User: The target is an NADPH-dependent FMN reductase-like domain-containing protein from Micrococcales.

Its sequence: MTNWTARLAVISGGLSEESSTHRLAQLLCDAVVESAREQGGEVVVQRIDLRALAHDITTASLTRFAPPALADAYEVLGAADAVVAVTPTYKASFTGLFKSFWDATADGVLSGVPVIVGATGGSTRHSLVTDTALRPLFAYMKALVMPTAVYASPDDWAGRGLEARASEAADELTQQLERGLGGADVAVNGSSEARSSKVEEAPRTSSKSFRTLADTRNRARDPFVAVPTMEEMLRG

The starting 78-residue minibinder: NIMLYNFKVQVYKLMRLAERYDKSFQERAERLYERYKKWYDRVKAQGGKMSEADKQELFEIYQEFLRLLQEYYELAAQ

A model of the two together, with the target as the first chain:
């Protein structure tokens, strides 16, 4: 029995068909699918290969209009309940292509959306790229970036530590999905409304500390900060 | 027009967030999203050109979105 269904957008910035970045994206995707199944959830995966969109991304950067294939990818992203985003490490950061893809997205597209960030690189010396480059980028976009980020160097593929870290990140993400899609359990008002009426809903509890925490999270993650005006939509 | 796409994202988000609340609110948000999606796809097929009727329907959709958004903020603050 499926308790919830979620759309997972998997964005891979790998620049070759045999890219380790694509391999890491697949590893994370598989971990999320498996973690969701263990929690009674189902995940519908939609993959976005930035290499295949590279020219469209450049066109969008120059013209501010997304060609059809890129527009379709952005619609997939806009409908996603969660995101896995993985990039090669170039010059101690994400690639230019990866950044350009995100630069052309709609404002607010990731607001409040759970995201796993990952990166691949040739050396463990750049393993902090997930914290120094990726996390700030997605935090700026107001994404709910998972605490566990995954970096893979060639040596990491030889052991089992990479799978374990991917599973840890996946569990974090699916816990967010379960909270958001399996039912909201936000702080109830102080009266608890005497839900003992004819409604057969379980009694809810609340406290000022829960309400305060929830209020802080809501303000920090307002998903509607960038609603266009009617004038902006008509100006076309 | 990127602003029409941005608005589609906003309406979709409202629909998904509305799933946390009662069925009446959820159904209104779903109907609004489906109405906008049909409008958006039609205008996209027209190359982005809007007739006066298209503009009037967009205005009606936008006003309903603002009403639902206000209700969402009120529900989320409880």
């Amino acid at each position: 029995m499926t308790n919830w269904t979620a759309r997972l957008a998997v964005i891979s910035g790998g620049l070759s068909e045999e890219s380790s970045t694509h391999r890491l994206a697949q590893l994370l995707c598989d971990a999320v699918v498996e973690s969701a199944r263990e929690q009674g959830g189902e995940v519908v995966v939609q993959r976005i290969d930035l290499r295949a969109l590279a020219h469209d991304i450049t066109t969008a950067s120059l013209t501010r209009f997304a060609p059809p294939a890129l527009a379709d990818a952005y619609e997939v992203l806009g409908a996603a309940d969660a995101v896995v985003a993985v990039t090669p490490t170039y010059k101690a950061s994400f690639t230019g292509l990866f950044k350009s893809f995100w630069d052309a997205t709609a404002d607010g597209v990731l607001s409040g959306v759970p995201v796993i960030v990952g990166a691949t690189g040739g050396s463990t010396r750049h393993s902090l790229v997930t914290d120094t480059a990726l996390r700030p980028l997605f935090a700026y976009m107001k994404a709910l970036v998972m605490p566990t980020a995954v970096y893979a160097s060639p040596d990491d593929w030889a052991g089992r530590g990479l799978e374990a870290r991917a599973s840890e990140a996946a569990d974090e993400l699916t816990q967010q999905l379960e909270r958001g899609l399996g039912g909201a359990d936000v702080a109830v008002n102080g009266s608890s409304e005497a839900r003992s009426s004819k409604v057969e809903e379980a009694p809810r509890t609340s406290s000022k500390s829960f309400r305060t925490l929830a209020d802080t999270r809501n303000r920090a993650r307002d998903p509607f900060v960038a609603v266009p005006t009617m004038e902006e939509m008509l100006r076309g | 027009n990127i602003m029409l796409y941005n608005f589609k994202v906003q309406v979709y988000k409202l629909m998904r967030l509305a799933e946390r609340y009662d069925k009446s609110f959820q159904e209104r948000a779903e109907r609004l999203y489906e109405r906008y999606k049909k409008w958006y796809d039609r205008v996209k097929a027209q190359g982005g050109k809007m007739s006066e009727a298209d503009k009037q329907e967009l205005f009606e959709i936008y006003q309903e979105f603002l009403r639902l958004l206000q209700e969402y903020y009120e529900l989320a603050a409880q």

What is the site like?

Reply: It brings together target residues 60 to 79, a stretch around Ala104, and a segment from Asp222 to Arg235, mixing hydrophobic and charged side chains. Every structure and outcome here is predicted by computation rather than measured. Each variant is compared with the incumbent, the best design so far.

User: Consider mutating binder tyrosine 12 to phenylalanine, in helix 1. Does it raise, lower, or preserve binding?

Reply: The starting design has no reliable placement on the target, so the tyrosine's contacts are unknown. The mutation is predicted to preserve binding. Removing the hydroxyl leaves the placement uncertain, and the incumbent stays.

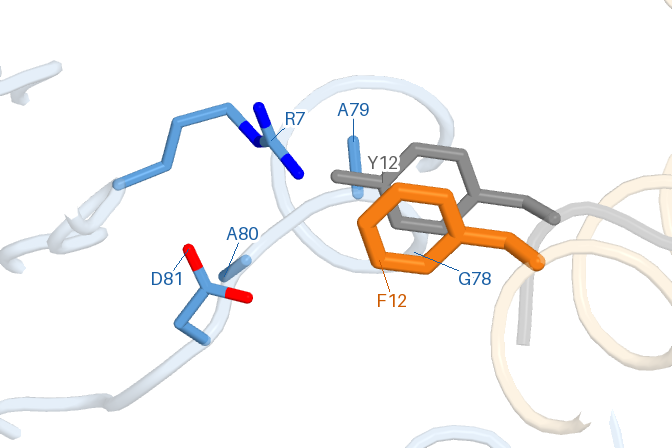
Tyrosine 12 to phenylalanine near target Gly78 and Ala79, with the old side chain gray, the new one orange and target residues blue. The close-ups each come from a single predicted structure, whose polar contacts are dashed; a bond that most other predictions lack is treated as absent in the text.

User: Might a variant with binder phenylalanine 7 to isoleucine, in helix 1, and phenylalanine 65 to valine, in helix 3, bind more poorly?

Reply: Yes, poorer binding is expected. Neither design docks convincingly, so contacts cannot explain it, and neither lost ring can be blamed alone. Both phenylalanines stay.

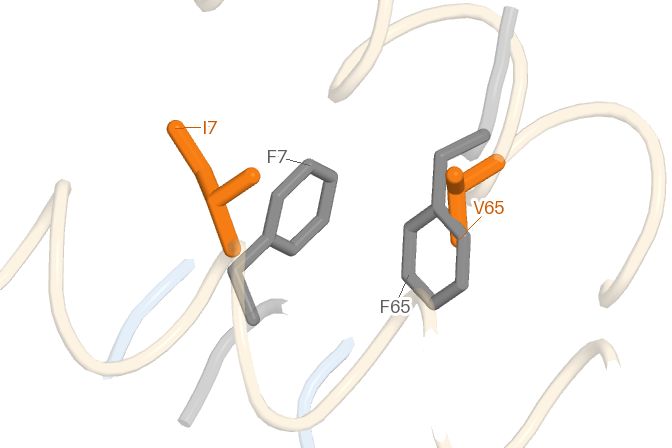
Phenylalanine 7 to isoleucine and phenylalanine 65 to valine, with no target residue near enough to draw.

User: What is the expected outcome of binder glutamine 10 to aspartate, in helix 1?

Reply: Probably unchanged binding. The shorter, negative side chain produces no settled pose and is not kept.

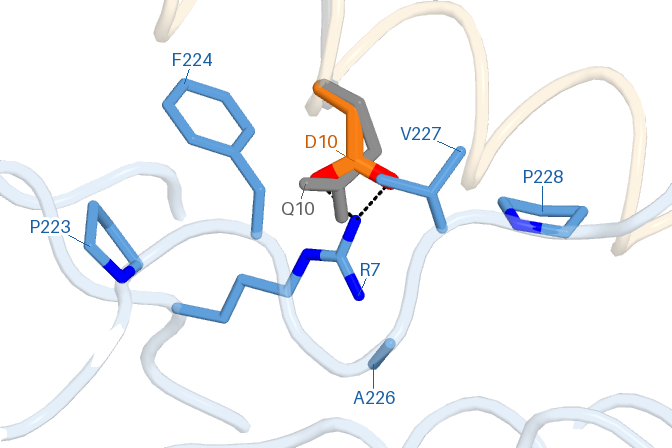
Glutamine 10 to aspartate, with target Pro223, Phe224 and Val227.

User: Predict the consequence of binder leucine 17 to isoleucine, in helix 1, with methionine 50 to phenylalanine, in a loop.

Reply: Probably no change in engagement. Both positions stay hydrophobic, the docking stays unresolved, and the starting design remains the incumbent.

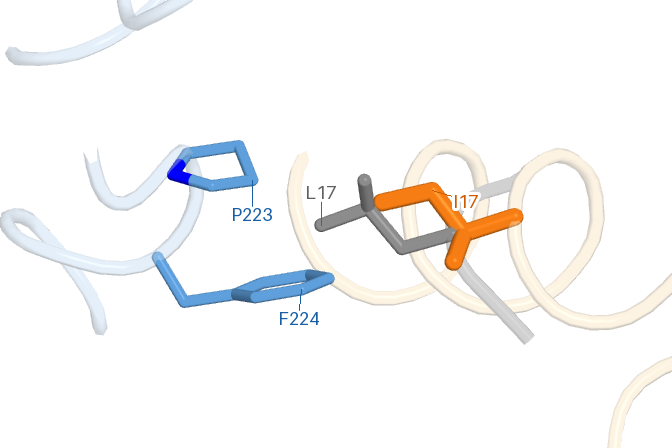
Leucine 17 to isoleucine, with target Pro223 and Phe224.

User: How would you classify the effect of binder isoleucine 2 to methionine, in the opening loop, with asparagine 6 to histidine, in helix 1?

Reply: Predicted binding is increased, and a definite pose appears. Binder Met2 rests on target Ala104, and binder His6 on target Thr105 and Ala106. Flexible methionine and a broader histidine ring may fit these small residues well, though their contributions cannot be separated. This variant becomes the incumbent.

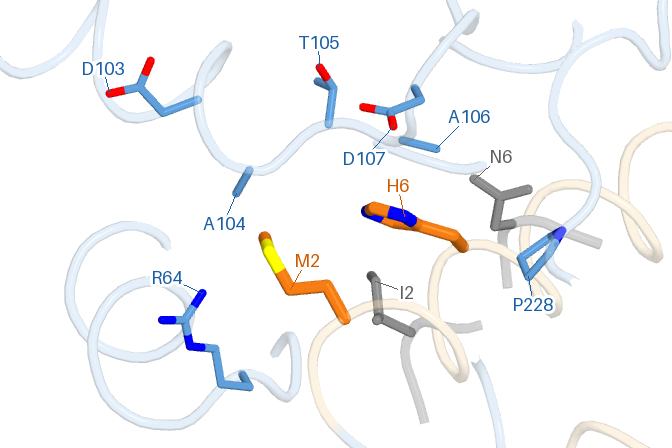
Isoleucine 2 to methionine and asparagine 6 to histidine, with target Ala104, Thr105 and Ala106.

User: Binder Arg20, in helix 1, forms a salt bridge with target Asp81 but lies near the like-charged target Arg7. Would arginine 20 to lysine be preferred over the incumbent?

Reply: No, the incumbent should bind better. The lysine finds no lasting partner on the target. Positive charge alone seems insufficient, perhaps because the bridge needs arginine's reach and broad guanidinium group.

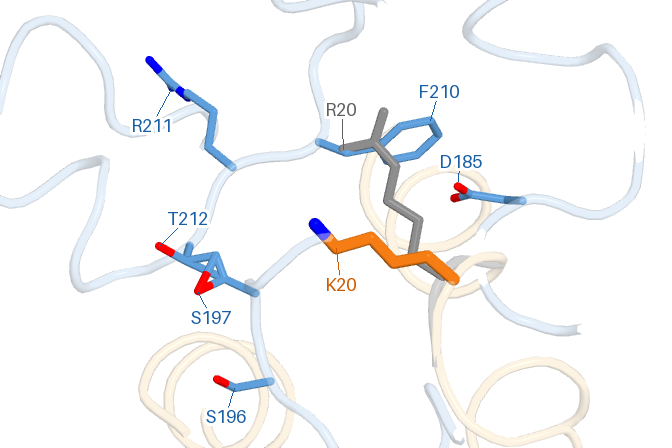
Arginine 20 to lysine, with the old binder overlaid on the new pose near target Phe210, Arg211 and Thr212.

User: Consider binder arginine 20 to tyrosine instead. Does it raise, lower, or preserve binding?

Reply: It lowers predicted binding. The tyrosine only grazes target Ser207. A neutral ring avoids charge repulsion but cannot form the salt bridge, which may matter more. The arginine stays.

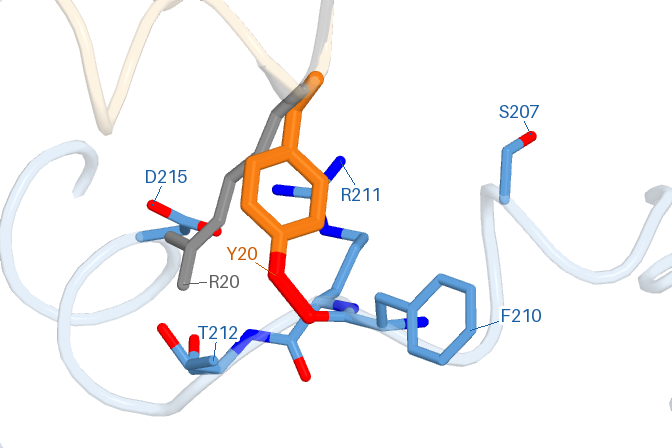
Arginine 20 to tyrosine, with the old binder overlaid on the new pose near target Ser207 and Phe210.

User: Binder Lys13, in helix 1, lies against target Gly78, Pro223 and Phe224, hydrogen bonding to the backbone of the first two. Might lysine 13 to alanine bind more poorly?

Reply: No; it is predicted to bind far better. The alanine retains contact with target Phe224. Elsewhere, binder Asn1 gains a hydrogen bond to the target Glu232 backbone, and binder Tyr5 meets target Ala60 and Arg64. Burying a charge in this largely nonpolar spot may cost more than lysine's hydrogen bonds repay. The mutation is carried forward.

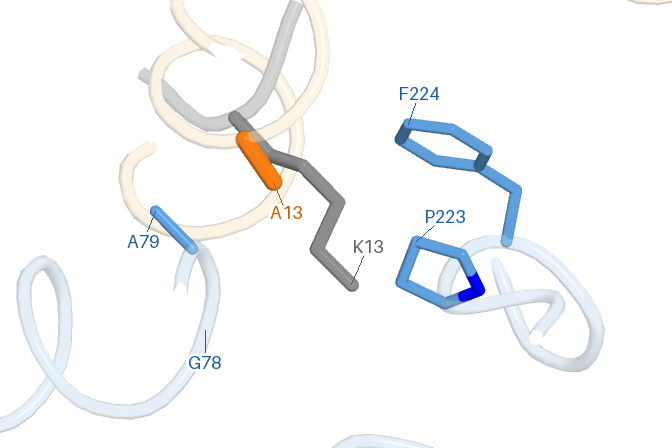
Lysine 13 to alanine, with target Gly78, Pro223 and Phe224.

User: Binder Lys8, in helix 1, makes a salt bridge with target Glu75. What is the expected outcome of lysine 8 to leucine?

Reply: Probably greatly diminished binding. The binder no longer docks reliably, plausibly because leucine offers the glutamate no opposite charge. The incumbent stands.

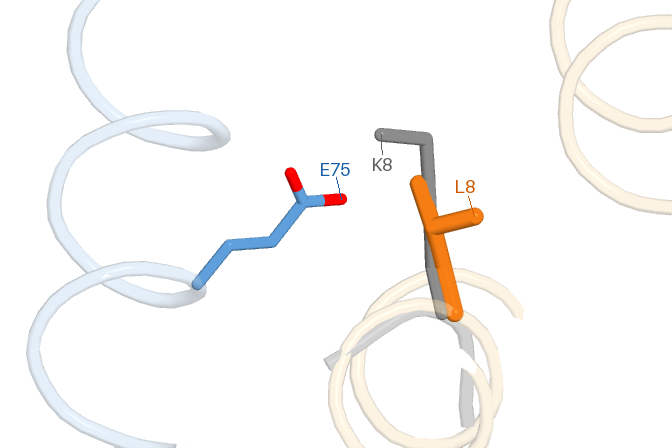
Lysine 8 to leucine, overlaid on the earlier pose beside target Glu75.

User: Predict the consequence of binder lysine 8 to asparagine, at that same salt bridge.

Reply: Probably much weaker engagement, again without a dependable pose. A short, neutral amide apparently cannot replace a long, charged side chain, so the lysine stays.

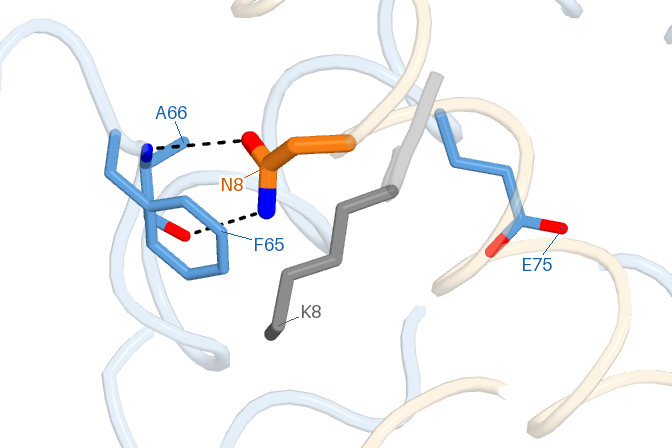
Lysine 8 to asparagine, with target Phe65, Ala66 and Glu75.

User: Binder Leu14, in helix 1, sits against target Phe224. Classify binding after leucine 14 to phenylalanine as increased, decreased, or unchanged.

Reply: Sharply decreased, by prediction. The placement becomes uncertain, perhaps because the rigid, larger ring crowds target Phe224 or the binder's own helices. The leucine is retained.

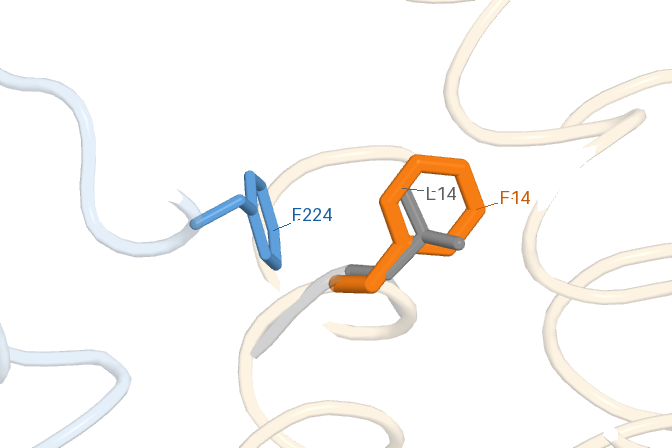
Leucine 14 to phenylalanine, overlaid on the earlier pose beside target Phe224.

User: In helix 1, binder Tyr12 touches target Glu75 and Ala79, and binder Ala13 touches target Phe224. Would tyrosine 12 to valine with alanine 13 to leucine be preferred over the incumbent?

Reply: No, the incumbent is expected to bind far better. The variant has no trustworthy pose. Lost aromatic surface or an ill-fitting leucine could be responsible, but this pair cannot tell us which.

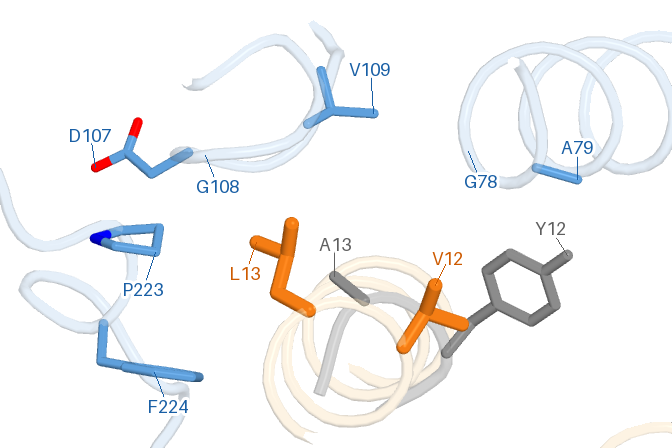
Tyrosine 12 to valine and alanine 13 to leucine, with target Gly78, Ala79 and Phe224.

User: Binder Gln10 hydrogen bonds to the target Pro223 backbone and contacts target Phe224 and Val227. Consider glutamine 10 to lysine. Does it raise, lower, or preserve binding?

Reply: It raises predicted binding. The lysine keeps the links to target Pro223 and Val227, leaves Phe224, and adds a hydrogen bond to the target Asp107 backbone. Binder Arg20 also gains one to the target Thr5 backbone. Lysine's length and amino group probably let it bridge two target loops, which aspartate could not do. This is the new incumbent.

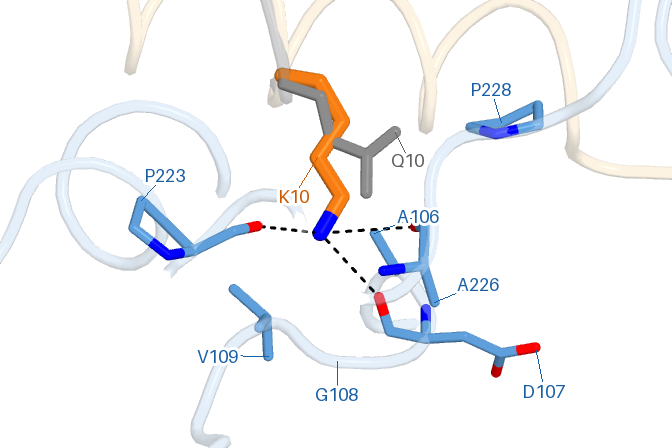
Glutamine 10 to lysine, with target Asp107 and Pro223.

User: Binder Lys44, in helix 2, leans on target Phe65. Might lysine 44 to alanine bind more poorly?

Reply: No; predicted binding is similar. Alanine still touches that ring, suggesting the charge is dispensable. Binder Met2 trades target Ala104 for Arg64, binder Asn1 gains a hydrogen bond to the target Met233 backbone, and binder Arg20 loses its bond to target Thr5. The incumbent stays.

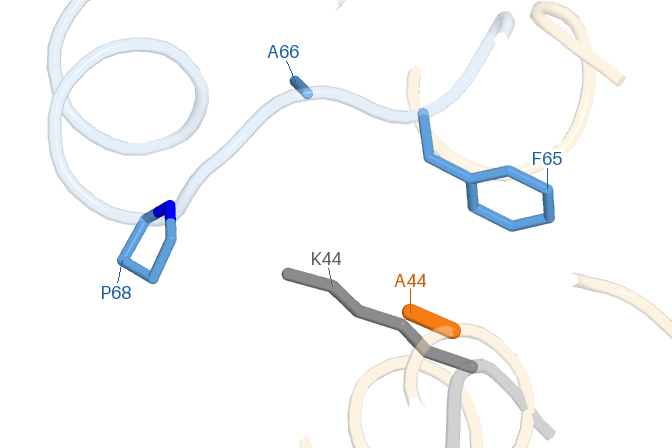
Lysine 44 to alanine, with target Phe65, Ala66 and Pro68.

User: Binder Lys8 still pairs with target Glu75, while binder Tyr73, in helix 3, touches and hydrogen bonds to target Asp222. What is the expected outcome of lysine 8 to leucine with tyrosine 73 to lysine?

Reply: Probably greatly diminished binding. The leucine touches target Glu75 without a salt bridge, and the new lysine has no consistent partner. The pose shifts: the binder's first two residues gain contacts, but its Leu4 and Tyr5 leave target Phe65, and Tyr5 also leaves target Arg64. Since this leucine is damaging alone in an earlier variant, the effect at position 73 remains unclear. Neither mutation is kept.

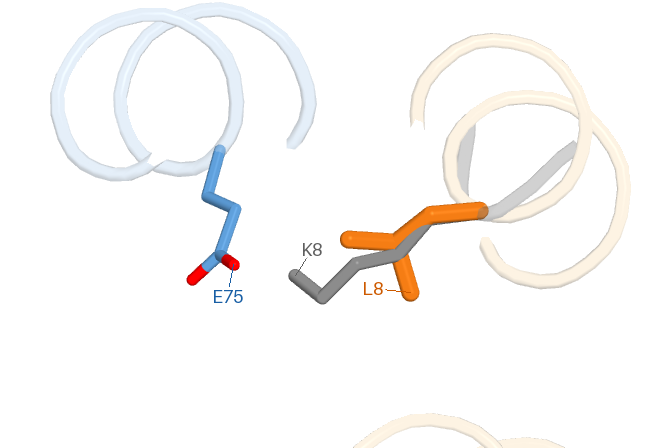
Lysine 8 to leucine, with the old binder overlaid on the new pose beside target Glu75.

User: Binder Ala13 contacts target Phe224. Predict the consequence of alanine 13 to isoleucine.

Reply: Probably stronger engagement. Isoleucine reaches target Gly78, Pro223 and Phe224, apparently restoring the original lysine's packing without its charge. Binder Tyr5 moves its hydrogen bond from the backbone of target Ala104 to that of Ala60, while binder Arg16 and Leu17 lose packing against target Arg7 and Pro223, respectively. The mutation is kept.

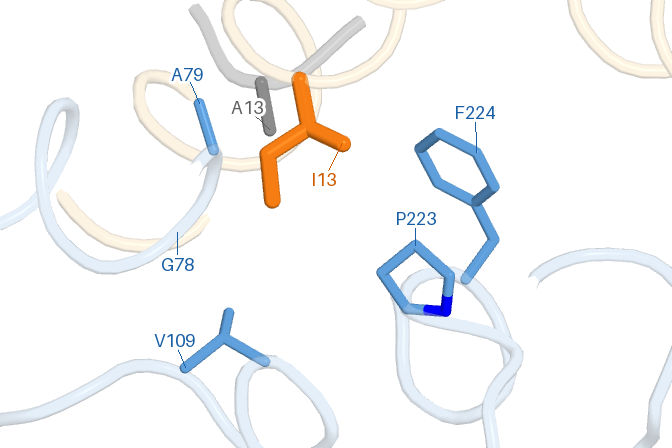
Alanine 13 to isoleucine, with target Gly78, Pro223 and Phe224.

User: Which design is best overall?

Reply: That last variant, which carries Met2, His6, Lys10 and Ile13. Its interface is confidently modelled, and it is predicted to bind far better than the start.

Its sequence: NMMLYHFKVKVYILMRLAERYDKSFQERAERLYERYKKWYDRVKAQGGKMSEADKQELFEIYQEFLRLLQEYYELAAQ

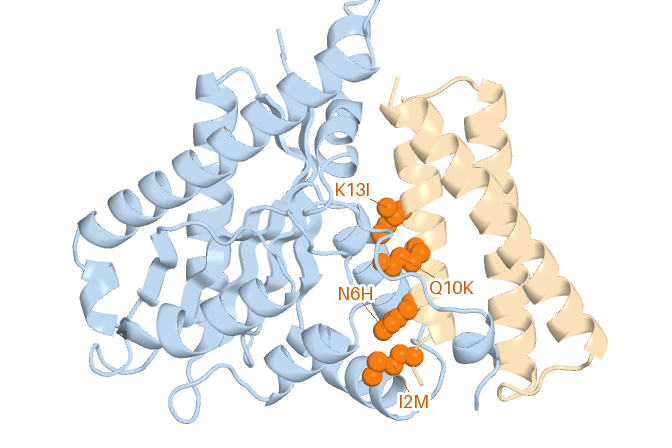
The final complex, with the target pale blue, the binder pale orange and the mutated side chains as orange spheres.

User: What does this target want from a binder?

Reply: The predictions favor a helix 1 that combines nonpolar packing with well-placed charges. Binder Lys8 pairs with target Glu75, and binder Lys10 links the backbones of target Asp107 and Pro223. Beside target Phe224, binder position 13 does best with isoleucine among the residues tried, and position 14 with leucine. Binder Met2 and His6 are favored as a pair against target residues 104 to 106.

Other modelled contacts are not tested individually: binder Tyr5 lies around target Arg64 and Phe65, while binder Phe7, Tyr62 and Phe65 cover the hydrophobic stretch from target Phe224 to Met233.

In the binder, the predictions argue against losing the charge at 8, placing lysine at 13 or phenylalanine at 14, pairing valine at 12 with leucine at 13, or removing the rings at 7 and 65 together. They also favor arginine over lysine or tyrosine at 20, although that residue is not among the final contacts.